Student: The target is the CST complex subunit Stn1 N-terminal domain-containing protein: MSAPKRGGSTAKAFAGQIYSALRYSSRSTPTISGVECSRLWVQGVVVATSEERKQCTVDDGTGVLRLELKVFLKNAPPGVDARPQLGDYIMAIGPMQKVKTDAAVSVRTLVAHQVVKLDAKLQREPMWFLEVIEYWTSVVNTPAT

The starting antibody Fv, numbered sequentially along each chain, is: VH: QVQLQESGPGLVKPSETLSLTCTVSGFRVDFDVWHWVRQAPGKGLEWLGVIDVDGDTTYNTPFTSRLTISVDTSKNQFSLKLSSVTAADTAVYYCARMNFGYFAHWGQGTLVTVSS VL: EIVLTQSPDFQSVTPKEKVTITCRASQSISKKLHWYQQKPDQSPKLLIKHASTLESGIPSRFSGSGSGTDFTLTINSLEAEDAATYYCQQSKSLPLTFGQGTKLEIK

Tutor: All structures and binding effects here are computed predictions, not experimental measurements.

Student: Heavy R28, in CDR-H1, sits near the target's R23, another positive charge. Does heavy R28P improve binding, or is it a liability?

Tutor: It improves predicted binding, and this mutant becomes the current lead. Proline rests against target Y19, so the substitution probably trades repulsion for useful packing.

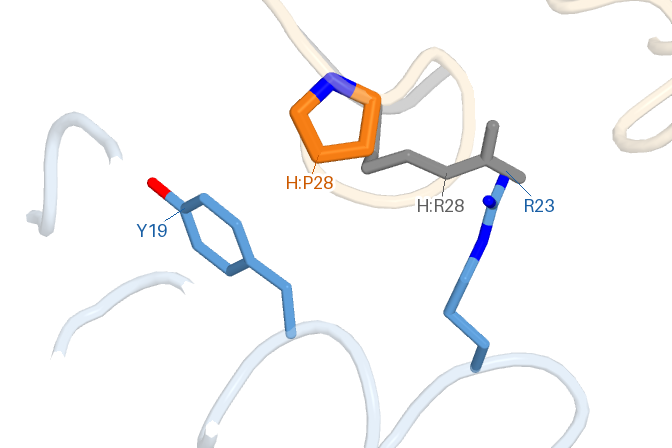
Heavy R28P is shown with the old side chain in gray, the new in orange, and target Y19 and R23 in blue. Throughout, dashed lines are the polar contacts of just the one model drawn; the text counts only contacts that most of the models share.

Student: Heavy F31, in the same loop, lies against target Y19, L22 and R108. Would heavy F31T bind less well than the current lead?

Tutor: Yes, less well, by prediction. Threonine keeps only Y19, and two hydrogen bonds from CDR-H2 to target S106 disappear. Those losses together may explain the drop in this background.

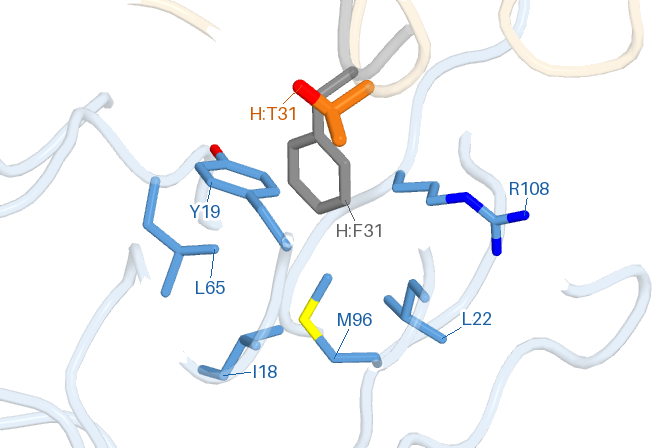
Heavy F31T is shown with target residues including Y19, L22 and R108.

Student: Heavy N99, in CDR-H3, only grazes target A48, T57 and R66. With heavy N99V, does the binder become less sticky?

Tutor: No, it is predicted to become stickier, so the substitution is kept. Valine merely brushes A48, but hydrogen bonds appear from heavy D30 to target Y24's backbone and from light S30 to target E51. The benefit may be indirect.

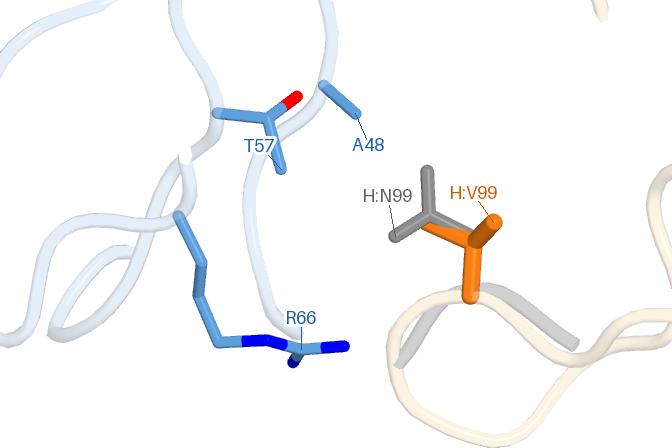
Heavy N99V is shown with target A48, T57 and R66.

Student: Heavy V50, in CDR-H2, just reaches target V105. Were the binder to carry heavy V50F, how would it fare?

Tutor: Likely far worse than the current lead. The ring packs against V105, but heavy D52 loses its own contact there, suggesting that the bulk crowds a neighbor.

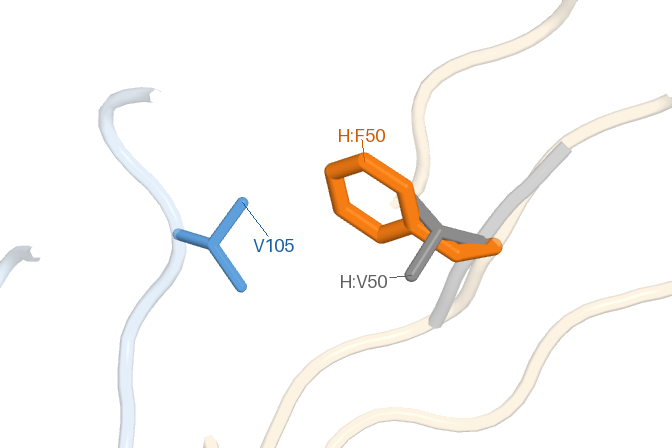
Heavy V50F is shown beside target V105.

Student: Heavy Y102, in CDR-H3, skims target A48. Does heavy Y102I help binding, or is it a liability?

Tutor: Neither; it is predicted to be neutral, and tyrosine stays. Isoleucine makes no lasting contact, and a few hydrogen bonds elsewhere lapse. The ring probably contributes little.

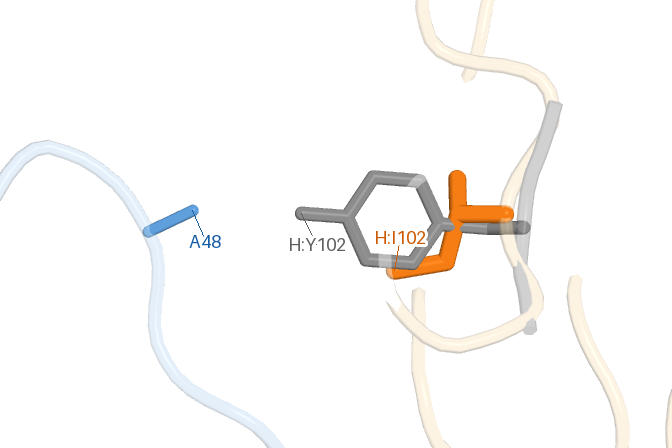
Heavy Y102I is shown with target A48.

Student: Heavy F31 now touches target Y19, L22, R23 and R108. Would heavy F31Y bind less well than the current lead?

Tutor: Yes, the modelled binding is weaker. Tyrosine keeps Y19 and R108 but exchanges L22 and R23 for target L65 and M96. Its hydroxyl may push the ring into a less suitable position in this largely nonpolar patch.

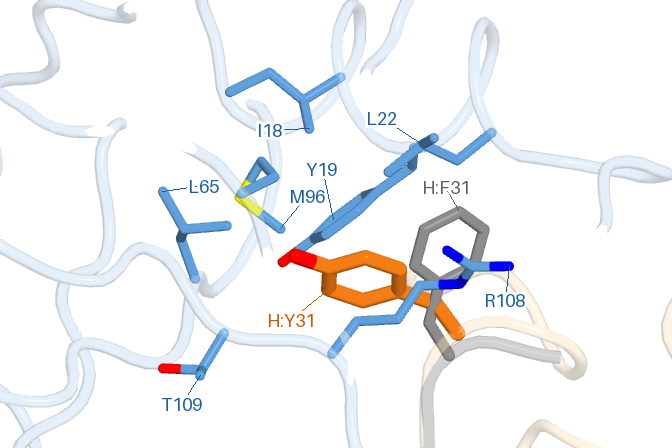
Heavy F31Y is shown with target residues including Y19, L22, L65, M96 and R108.

Student: Heavy D56, in CDR-H2, has only glancing contact with target K100. Does heavy D56L make the binder less sticky?

Tutor: Yes, less sticky in the prediction. Leucine finds no steady partner. Aspartate may offer a loose attraction to the lysine that a greasy side chain cannot replace.

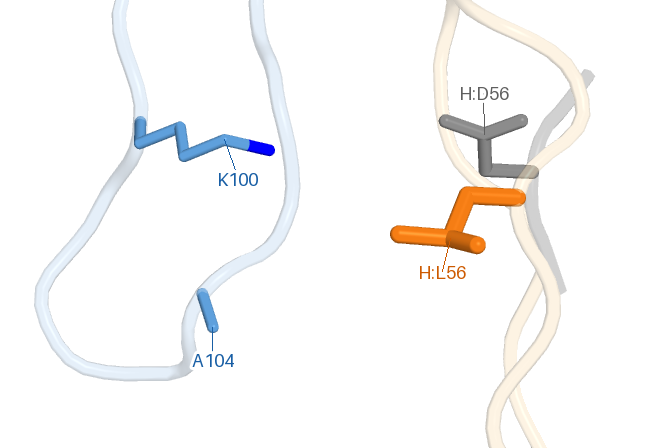
Heavy D56L is shown with target K100 and A104.

Student: Heavy D52, also in CDR-H2, lies against target V105 and S106 and hydrogen-bonds to the S106 backbone. How would heavy D52Y fare?

Tutor: Likely far worse than the current lead. Tyrosine retains only V105. Heavy V53 and D54 also lose their hydrogen bonds to S106, and D54 its salt bridge to target K98. Aspartate appears to hold the loop against this target strand.

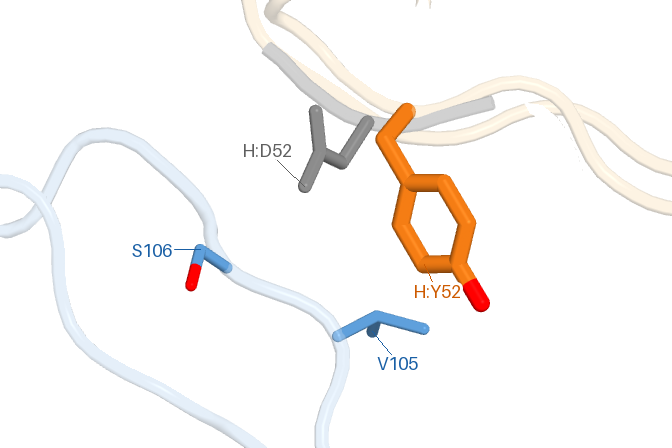
Heavy D52Y is shown with target V105 and S106.

Student: Light S30, in CDR-L1, hydrogen-bonds to target E51. Is light S30H an improvement or a liability?

Tutor: Neither; computed binding is about the same, and serine stays. Histidine has no stable target contact, so that hydrogen bond seems dispensable.

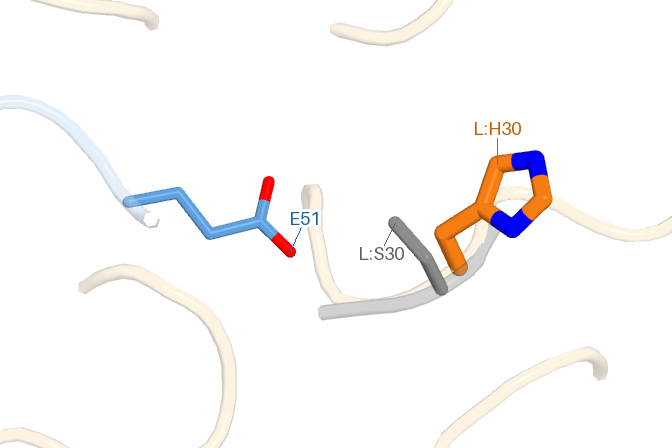
Light S30H is shown with target E51.

Student: Back at heavy D52, with its hold on target V105 and S106, would heavy D52S bind less well than the current lead?

Tutor: Yes, it is expected to bind less well. Serine touches V105 but loses S106, and heavy V53 again loses its backbone bond there. Since small and large replacements both suffer, aspartate's hydrogen bonding probably matters beyond its size.

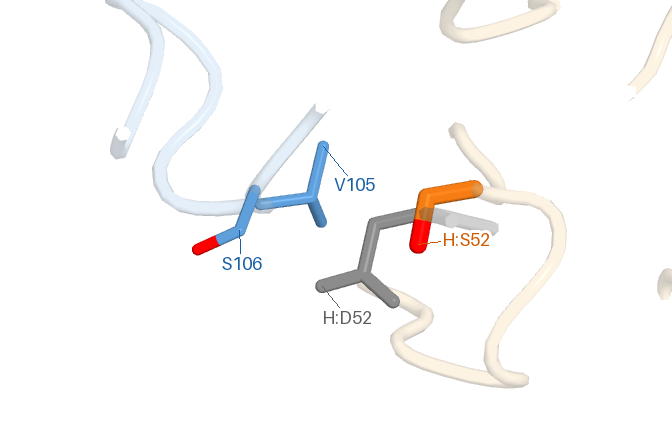
Heavy D52S is shown with target V105 and S106.

Student: Heavy V33, in CDR-H1, rests on target V105. With heavy V33A, does the binder become less sticky?

Tutor: No, it is predicted to be stickier, and this mutant becomes the current lead. Alanine still touches V105, while heavy F31 reaches target I18 and heavy D30 gains a backbone hydrogen bond to target R108. Two light-chain interactions with target E51 go. The smaller side chain may let CDR-H1 settle closer.

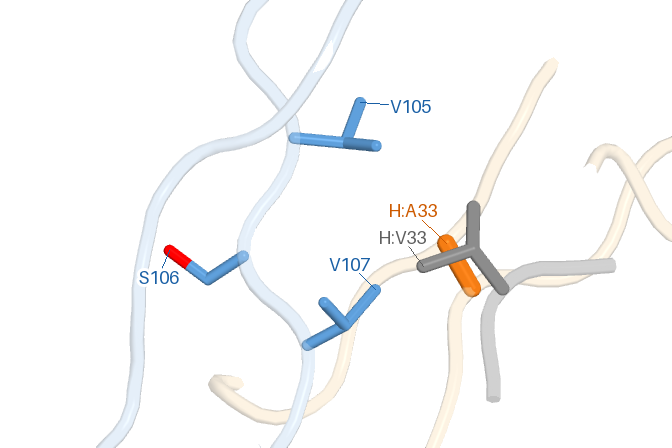
Heavy V33A is shown with target V105, S106 and V107.

Student: Heavy G101, in CDR-H3, scarcely meets target D102. Were the binder to carry heavy G101R, how would it fare?

Tutor: Likely on par with the current lead, so glycine stays. Arginine packs against D102 and forms a salt bridge, but light K32 loses its own bridge there, and some light-chain packing goes. Gains and losses seem to cancel.

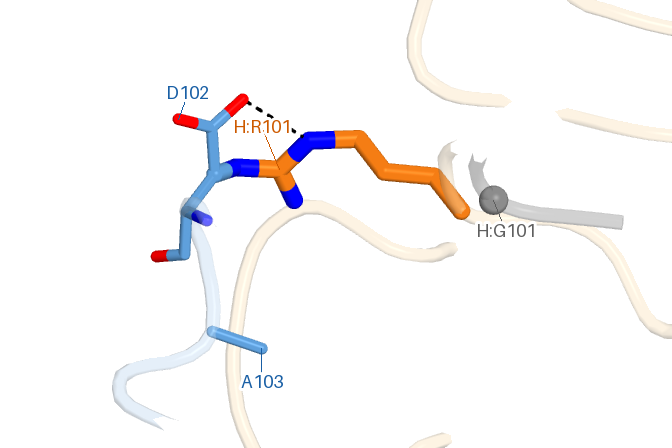
Heavy G101R is shown with target D102 and A103.

Student: Heavy F31 now contacts target I18, Y19, L22 and R108, with a backbone-to-backbone hydrogen bond to R108. Does heavy F31S improve binding, or is it a liability?

Tutor: Neither; it is modelled as neutral, and phenylalanine stays. Serine keeps Y19, R108 and the backbone bond. That bond, absent from the leads behind the threonine and tyrosine mutants, may make the ring less necessary, though the differing backgrounds leave this uncertain.

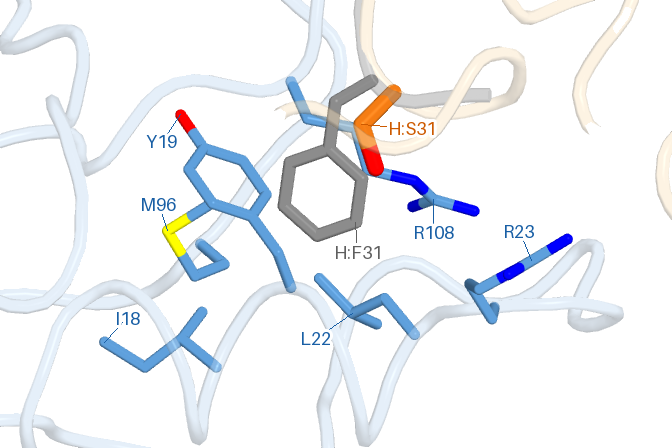
Heavy F31S is shown with target residues including I18, Y19, L22 and R108.

Student: Heavy M98, in CDR-H3, hydrogen-bonds through its backbone to target R66. Would heavy M98T bind less well than the current lead?

Tutor: No, about as well by prediction, and it is not kept. The bond persists, and heavy V99 adds another to R66. A backbone contact plausibly depends little on the side chain.

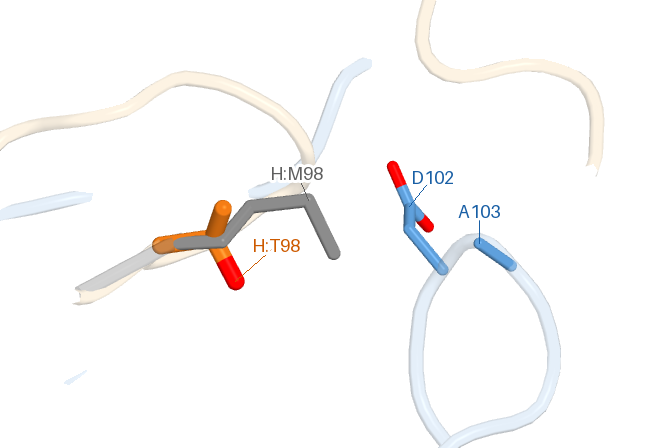
Heavy M98T is shown with target D102 and A103.

Student: Given that same backbone bond to target R66, does heavy M98P make the binder less sticky?

Tutor: No, it is predicted to be about equally sticky, and methionine stays. Proline also preserves the bond, with heavy V99 again adding one. The loop apparently tolerates a more constrained backbone here.

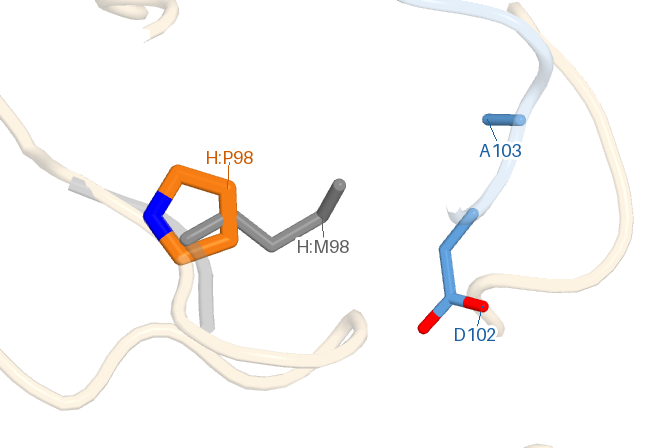
Heavy M98P is shown with target D102 and A103.

Student: Heavy V50 now sits against target V105. How would the binder fare with heavy V50Y?

Tutor: Likely worse than the current lead. Tyrosine touches V105 and hydrogen-bonds to target A104's backbone, so the contacts alone don't explain the drop. As with phenylalanine, the ring may be too bulky.

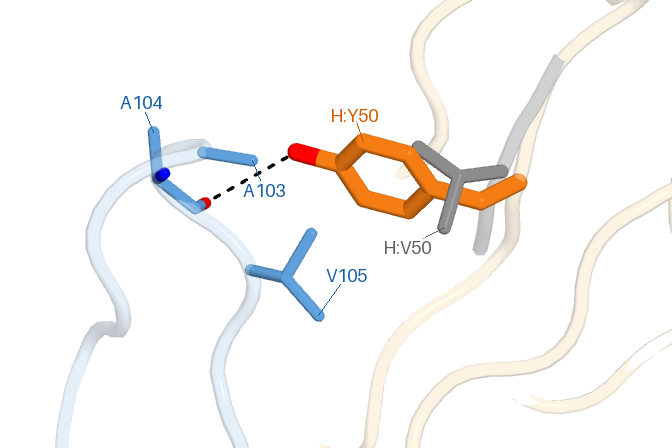
Heavy V50Y is shown with target A103, A104 and V105.

Student: Which design ranks best overall?

Tutor: Heavy R28P+V33A+N99V, which is predicted to bind far better than the start: VH: QVQLQESGPGLVKPSETLSLTCTVSGFPVDFDAWHWVRQAPGKGLEWLGVIDVDGDTTYNTPFTSRLTISVDTSKNQFSLKLSSVTAADTAVYYCARMVFGYFAHWGQGTLVTVSS VL: EIVLTQSPDFQSVTPKEKVTITCRASQSISKKLHWYQQKPDQSPKLLIKHASTLESGIPSRFSGSGSGTDFTLTINSLEAEDAATYYCQQSKSLPLTFGQGTKLEIK

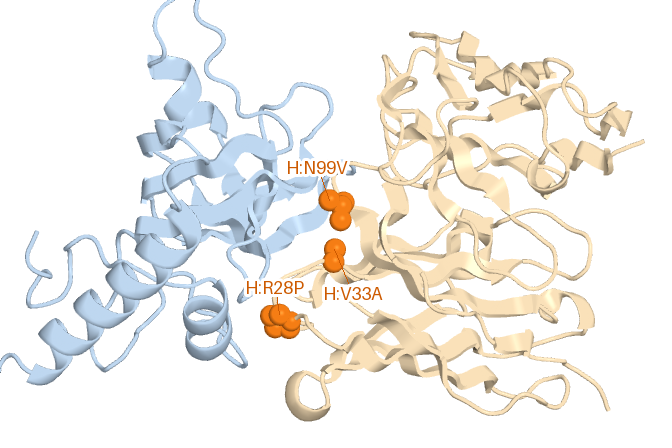
The final complex is shown with the target in pale blue, the binder in pale orange, and the heavy R28P+V33A+N99V side chains as orange spheres.

Student: What does this target want from a binder?

Tutor: The predictions favor a heavy chain fitted closely along target V105 to R108. That means aspartate at heavy 52 to bond with S106, supported by heavy V53 and D54, with small alanine at heavy 33 and compact valine at heavy 50. They also favor proline at heavy 28 against target Y19, aspartate at heavy 56 near target K100, and valine at heavy 99. Phenylalanine suits heavy 31, though serine does about as well in the final background.

Heavy F100 covers a patch including target A48 and T57, while heavy D32 and light K32 form salt bridges with target R66 and D102, respectively. No mutant varies those three, so their value is inferred from contacts alone.

The predictions disfavor arginine at heavy 28 near target R23, aromatic rings at heavy 50, tyrosine or serine at heavy 52, leucine at heavy 56, and threonine or tyrosine at heavy 31. They also give little reward for a new contact that displaces an existing one.